# Side-chain edits in a minibinder against an SRPBCC family protein

The target is an SRPBCC family protein from Actinomycetota.

Target sequence: MAVVRRTIACPRTEVFAALITPETFPKWLVGAREIRAVDDGWPAVGTAFHHRVGLVGPLTVADNSKVLAIEEPRLLTLEVRARPLGRGRVTFTLTDQPGPGGPQTVVEVDEVPIGLLAPTRPLVDPLIAHRNRQSLANLAEFLAGDQSR

Starting binder sequence: PSERERALRAAIEFNRSFRRRMRAKLLRLIAAAGGNTENRDELRDILAFFEPVSDELERELQRQLARAQ

Predicted starting complex, target first:
Amino acid sequence: MAVVRRTIACPRTEVFAALITPETFPKWLVGAREIRAVDDGWPAVGTAFHHRVGLVGPLTVADNSKVLAIEEPRLLTLEVRARPLGRGRVTFTLTDQPGPGGPQTVVEVDEVPIGLLAPTRPLVDPLIAHRNRQSLANLAEFLAGDQSR
Amino acid sequence: PSERERALRAAIEFNRSFRRRMRAKLLRLIAAAGGNTENRDELRDILAFFEPVSDELERELQRQLARAQ
Repeated sequence: MAVVRRTIACPRTEVFAALITPETFPKWLVGAREIRAVDDGWPAVGTAFHHRVGLVGPLTVADNSKVLAIEEPRLLTLEVRARPLGRGRVTFTLTDQPGPGGPQTVVEVDEVPIGLLAPTRPLVDPLIAHRNRQSLANLAEFLAGDQSR
Repeated sequence: PSERERALRAAIEFNRSFRRRMRAKLLRLIAAAGGNTENRDELRDILAFFEPVSDELERELQRQLARAQ
């Protein structure tokens, strides 16, 4: 299973806002580079954003991520398509949790290959989990307001 | 050896093992596609993309290891 969980010291609405604002992704989402376009009506079901994803060194690919399901501020499911690498499904689930400084959010990320590559899941799960663990750590730092203005 | 040097050597070994296992899995999936030419061709395209990416990752890790020594 490539399920990753992290508690972030921010209300669910703030965490969810970052998840649906593609312009922030290069600041926290591992591998995210330039945002190329965002469909009109984003993040409605069926709309997508388009960006470049870093693979290794100078190698990047163009990728699009389409909304399959959204229940703000609790659930976001995306289909990731990076040709020829195939397709993936990413689901974010946000749960409120009380904390010493106010409401916190437990974020779960479940990412799996789908389609022809679904049988590779046991091989890729550790890599997916590692990347998503780092992305959630970066998101927590980003939301902590590490802005010096 | 430094901690960074040890980490890079471990990453190289992991990448080599992952490359071997993923190649074997893709080849089995290609064989399992049988006469479904469309699926088999798509899987072959994925394997063909995977090989040079794995080669570049090995080269990048070796460059980083050389700088760490």

All structures here, and all verdicts on whether an edit strengthens, weakens or preserves binding, come from computation rather than measurement.

## Helix 2 beside the target's Pro84

The first step is Asp45→Glu, on helix 2 of the binder, where the aspartate has no steady contact with the target. Predicted affinity rises, and the variant becomes the running best. Glu45 rests against the target's loop residue Pro84. Since the charge is the same, the gain probably comes from the extra methylene, which lets the side chain reach the loop.

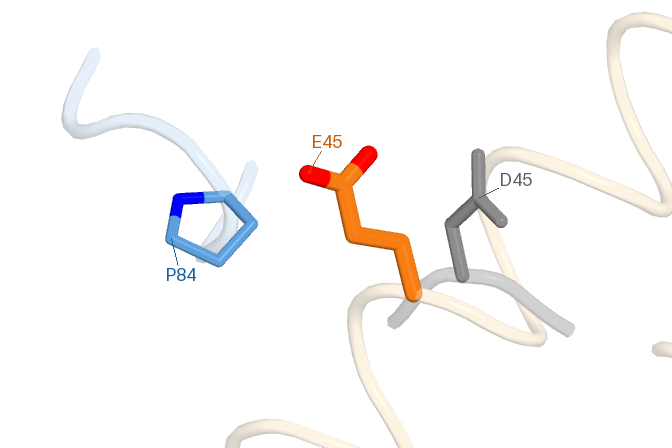
Asp45→Glu beside the target's Pro84, with the old side chain in gray, the new one in orange and the target in blue. Throughout, dashed lines are the polar contacts of just the one model drawn; the text follows the consensus of the predictions, so the two can differ.

## The target's Pro119–Leu123 patch and strand leucines

With Glu45 carried forward, Lys25→Glu reverses the charge of a helix 1 residue that lies against the target's Pro119 and Leu123. The edit is predicted to be very harmful and is dropped. The binder can no longer be placed on the target with confidence, so there are no new contacts to interpret. Lysine can lay its hydrocarbon stem on a nonpolar patch while holding its charge clear, whereas glutamate may bring a carboxylate too close.

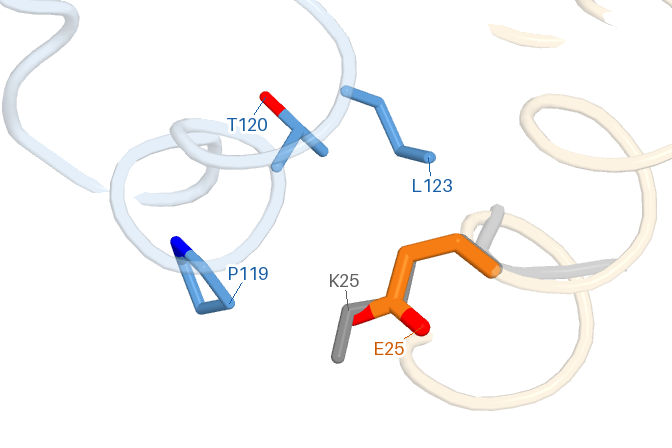
Lys25→Glu with the target's Pro119, Thr120 and Leu123.

Lys25→Leu replaces the same lysine, over the target's Pro119 and Leu123, with an uncharged, branched side chain. Predicted binding is essentially unchanged, and the running best keeps its lysine. Leu25 touches the target's Thr120 and Leu123. The positive charge appears dispensable, and a more hydrophobic residue brings no evident benefit.

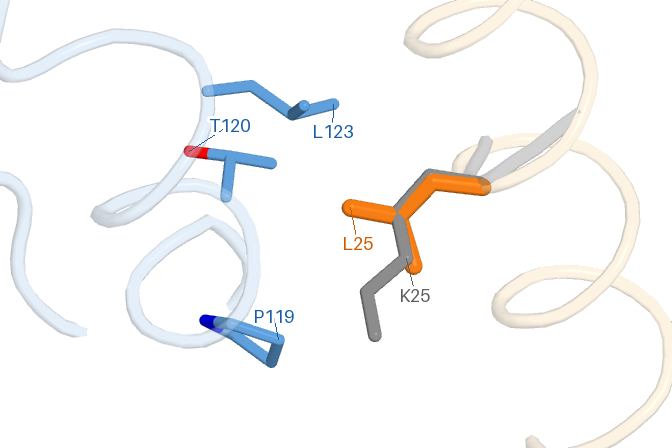
Lys25→Leu with the target's Pro119, Thr120 and Leu123.

On helix 2, Val53→Asp alters a residue that sits against Leu55 and Leu59 in the target's strands. Predicted affinity falls sharply, so valine stays. Asp53 finds no stable partner, and the binder's Phe49 also loses its contact with the target's Val61. A carboxylate is costly to remove from water and gains little from leucines, which probably unsettles the surrounding hydrophobic packing.

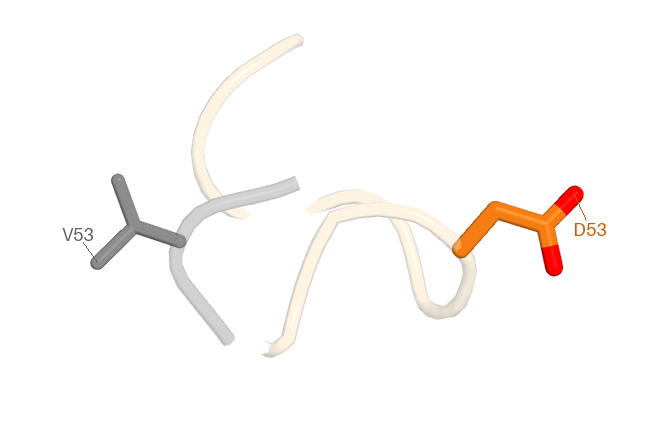
Val53→Asp, with the earlier binder superimposed on the new pose.

Lys25→Ala trims the helix 1 side chain covering the target's Pro119 and Leu123 to a methyl group. The edit is predicted to be harmless, though it does not displace the running best. Ala25 only grazes the target's Leu123. With lysine, leucine and alanine about equal, the contacts at this position seem to contribute little, and the glutamate result more likely reflects the added negative charge than the missing lysine.

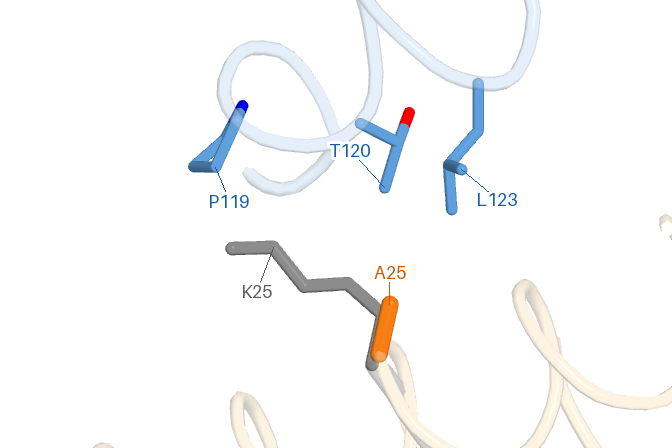
Lys25→Ala with the target's Pro119, Thr120 and Leu123.

## Helix 2 at the target's Leu116 and Leu85

Asn39→Trp puts a large indole near the start of helix 2, where asparagine touches the target's loop residue Leu116. The variant is predicted to bind far more weakly and is set aside. No reliable bound arrangement emerges. Although tryptophan often pairs well with leucine, there may be too little room for it beside this loop.

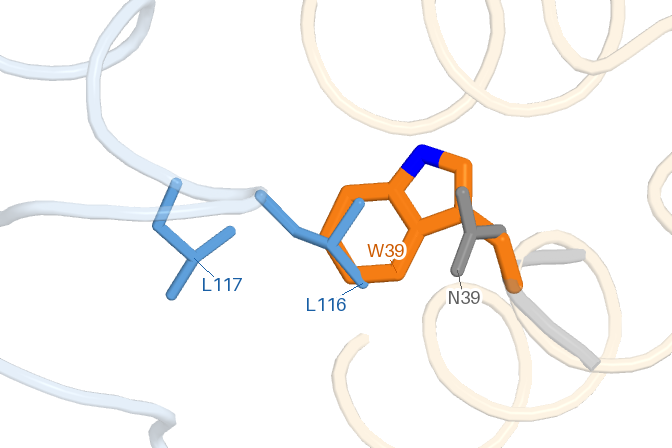
Asn39→Trp near the target's Leu116 and Leu117, with the variant superimposed on the earlier design's pose.

Phe49→Val edits a helix 2 residue whose ring lies among the target's Leu55, Val61, Pro84 and Leu85. Predicted binding is greatly reduced, and phenylalanine is retained. Val49 reaches only Pro84 and Leu85. Elsewhere, the binder's Ile46 picks up the target's Leu85, while the binder's Phe18 loses the target's Val124. Valine is hydrophobic but apparently too short to bridge the patch as the ring does.

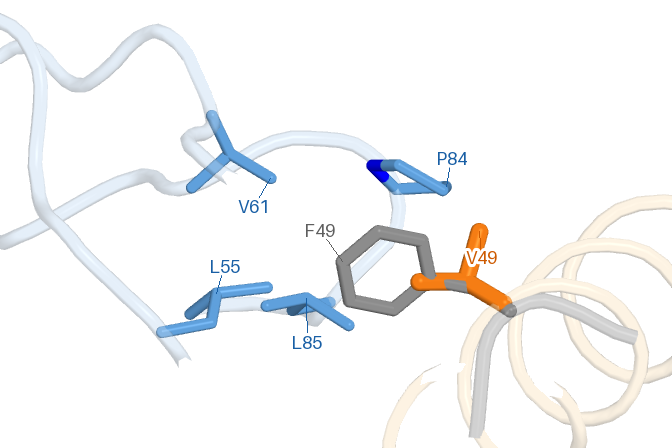
Phe49→Val among the target's Leu55, Val61, Pro84 and Leu85.

Asn39→Tyr exchanges the small amide beside the target's Leu116 for a ring bearing a hydroxyl. Predicted affinity decreases steeply, and the running best stands. As with tryptophan, the binder's placement becomes uncertain. The two results suggest that aromatic bulk fits poorly here, although asparagine might also help shape the start of its own helix.

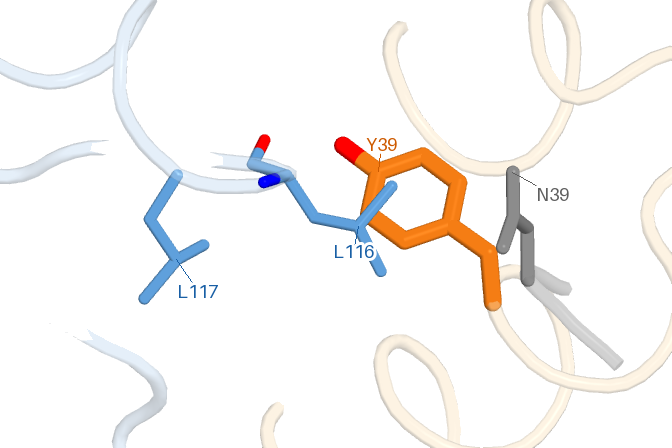
Asn39→Tyr near the target's Leu116 and Leu117, with the variant overlaid on the earlier design's pose.

## The target's Leu117 and the adjoining helix

Arg21→Asn shortens a helix 1 side chain that leans on the target's Leu123. The edit is predicted to be harmful and is not kept. Asn21 still touches Leu123, so the contacts alone do not explain the result. Arginine's long stem may cover the leucine better, and asparagine is generally less favorable within a helix.

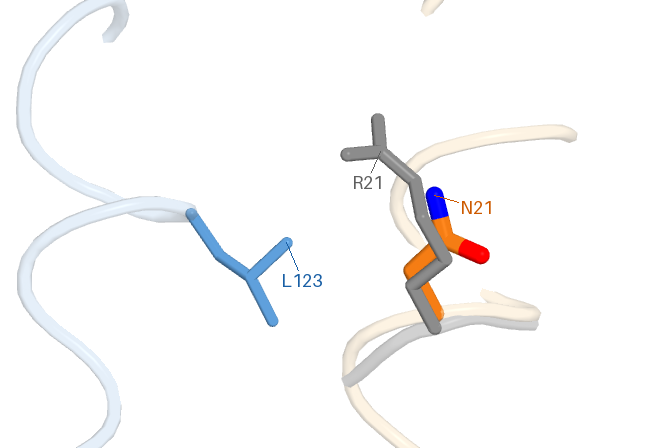
Arg21→Asn beside the target's Leu123.

Ile46→Ala removes most of a helix 2 side chain that meets the target's loop residue Leu117. This variant is predicted to bind more tightly and becomes the running best, carrying Asp45→Glu/Ile46→Ala. Ala46 keeps the contact with Leu117, and the binder's Glu45 now forms a salt bridge with the target's Arg83. The smaller, helix-favoring residue may let helix 2 settle where its neighbor can make that charge pair.

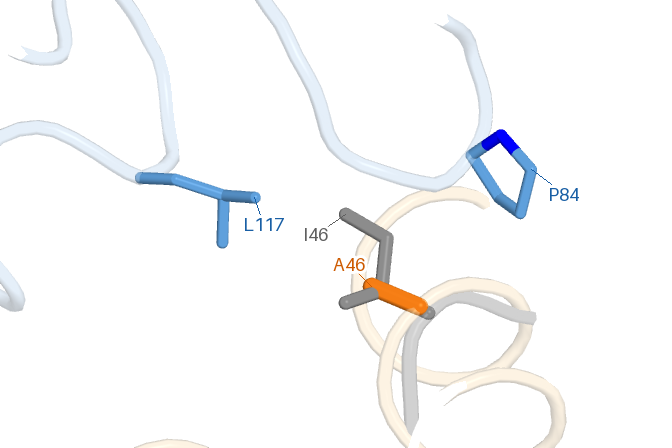
Ile46→Ala with the target's Pro84 and Leu117.

Met22→Phe puts a rigid ring in place of a flexible helix 1 side chain touching the target's Thr120 and Leu123. Predicted affinity holds about level, so methionine remains. Phe22 keeps Thr120 and trades Leu123 for the target's Val124. One nonpolar contact seems to substitute for another without net gain.

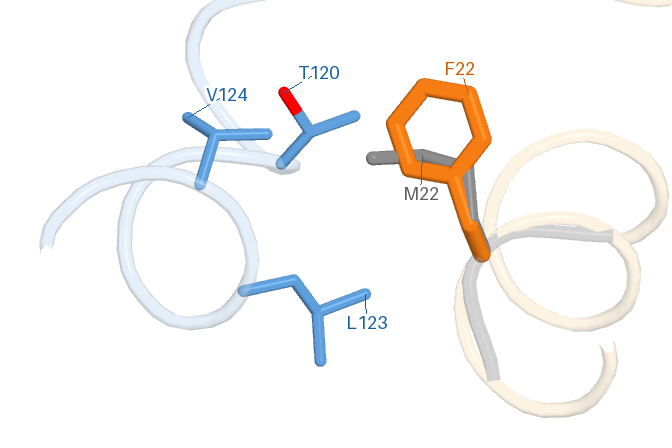
Met22→Phe with the target's Thr120, Leu123 and Val124.

Farther along helix 1, Leu29→Val changes a residue resting on the target's Pro119. Predicted binding is reduced, and the edit is discarded. Val29 has the same partner, which leaves the cause unclear. Being shorter and branched next to the backbone, valine may fit the proline less snugly or support the helix less well.

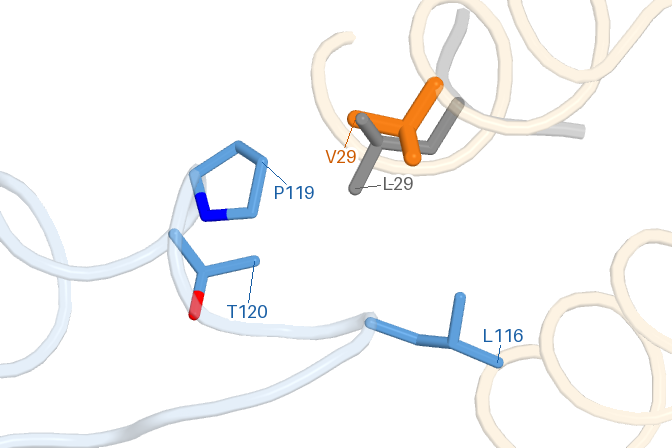
Leu29→Val with the target's Leu116, Pro119 and Thr120.

## Helix 2 along the target's strands

The next step applies Phe49→Val to the running best that now includes Ala46. Here too the ring contacts the target's Leu55, Val61, Pro84 and Leu85. The edit is predicted to be very harmful, and Phe49 stays. Valine again holds only Pro84 and Leu85, and a contact gained between the binder's Val53 and the target's Leu55 does not compensate. The ring's reach appears to matter with either isoleucine or alanine at binder position 46.

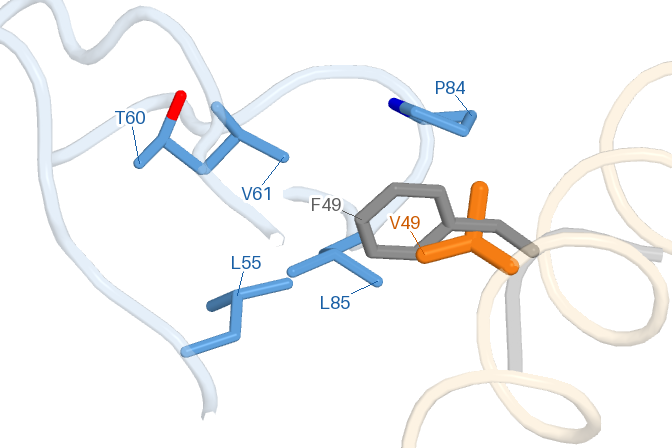
Phe49→Val with the target's Leu55, Thr60, Val61, Pro84 and Leu85.

Leu57→Pro replaces a helix 2 leucine lying against the target's Val56. Predicted affinity falls, leaving the running best as it is. Pro57 makes no lasting contact, and the binder's Val53 parts from the target's Leu59. Proline cannot donate a backbone hydrogen bond, so it may distort the helix, which would account for a loss one turn away.

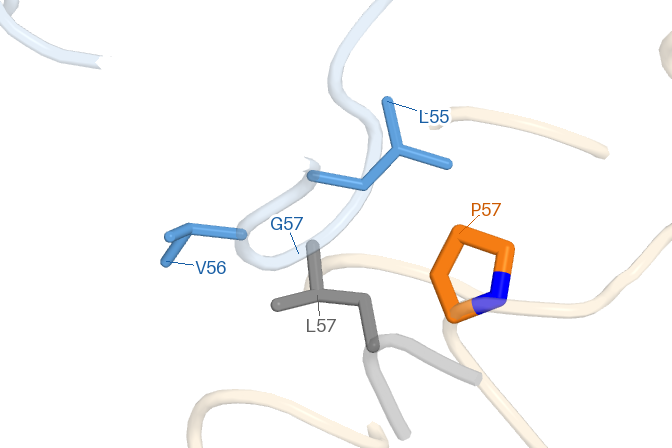
Leu57→Pro near the target's Leu55, Val56 and Gly57.

## The target's loop-to-helix junction, Leu116 to Pro119

Leu43→Val alters a helix 2 residue in contact with the target's Leu116. The variant is predicted to bind more weakly and is not carried forward. Val43 meets the target's Leu117 instead, and the binder's Lys25 loses touch with the target's Leu123. Changes on both helices suggest that the shorter side chain shifts how the binder sits.

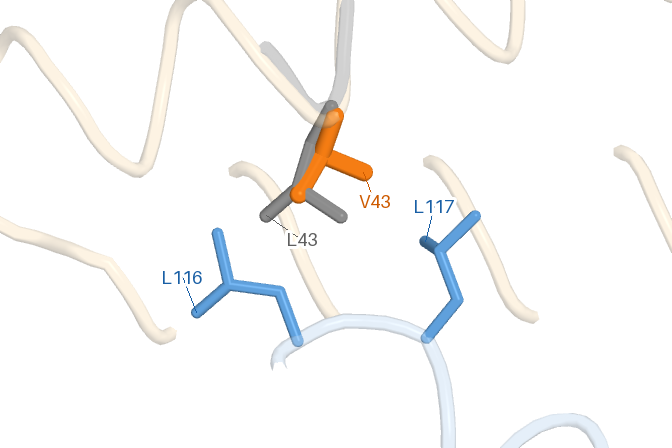
Leu43→Val beside the target's Leu116 and Leu117.

Leu29→Tyr introduces an aromatic side chain where helix 1 meets the target's Pro119. Predicted affinity decreases greatly, so leucine is kept. The modelled complex is too uncertain to yield contacts, but crowding by the longer, rigid side chain is a plausible cause. Together with the valine result, this points to a site suited to leucine's size and shape.

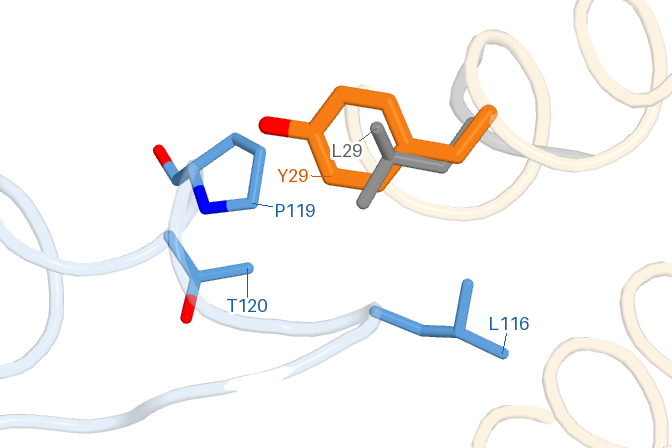
Leu29→Tyr with the target's Leu116, Pro119 and Thr120.

## Helix 2 beside the target's Leu59

Pro52→Arg changes a helix 2 residue that only brushes the target's Leu59. The edit is predicted to be helpful and joins the running best. Arg52 has just as marginal a contact with Leu59, so direct packing does not account for the gain. Removing a proline may make the helix more regular between the binder's Phe49 and Val53, though a contribution from the new charge cannot be excluded.

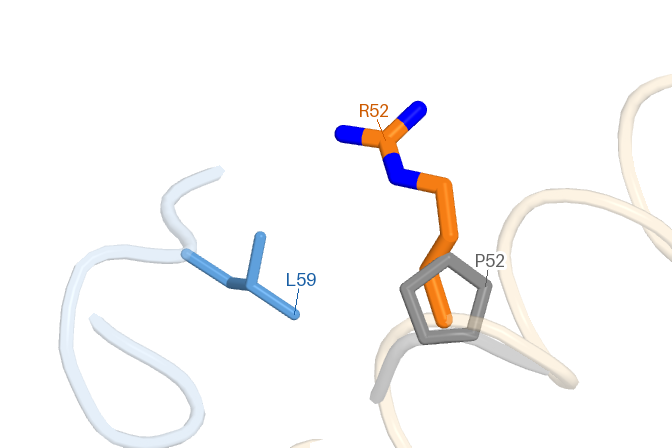
Pro52→Arg near the target's Leu59.

## The interface as a whole

The best design overall carries Asp45→Glu/Ile46→Ala/Pro52→Arg and is predicted to bind far more tightly than the starting binder.

Final binder sequence: PSERERALRAAIEFNRSFRRRMRAKLLRLIAAAGGNTENRDELREALAFFERVSDELERELQRQLARAQ

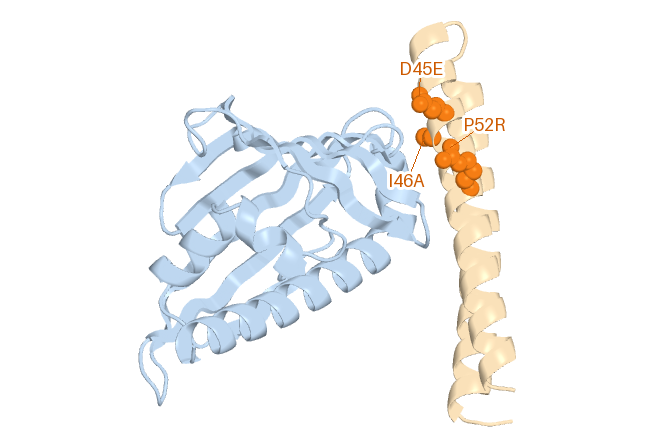
The final complex, with the target in pale blue, the binder in pale orange and the side chains that differ from the start as orange spheres.

The predictions favor two helices covering a largely nonpolar surface with well-matched side chains. On helix 2, they favor phenylalanine at position 49, which spans the target's Leu55, Pro84 and Leu85 in the final model, and nonpolar Val53 and Leu57 against the target's strands. Binder position 45 does better with glutamate, long enough to reach the target's Arg83 and Pro84, and position 46 with a small alanine. Facing the target's Leu116, the binder's compact Asn39 and its Leu43 are preferred to the alternatives tried.

On helix 1, the predictions favor leucine at position 29 over the target's Pro119 and a long arginine at position 21 over its Leu123. Binder position 22 accepts methionine or phenylalanine, and position 25 accepts lysine, leucine or alanine. The binder's Phe18, Glu42 and Glu56 also contact the target, but their preferences are untested.

For predicted affinity, the changes to avoid in the binder are negative charge at 25 or 53, large aromatics at 29 or 39, shortening to valine at 29, 43 or 49, and proline at 52 or 57 within helix 2.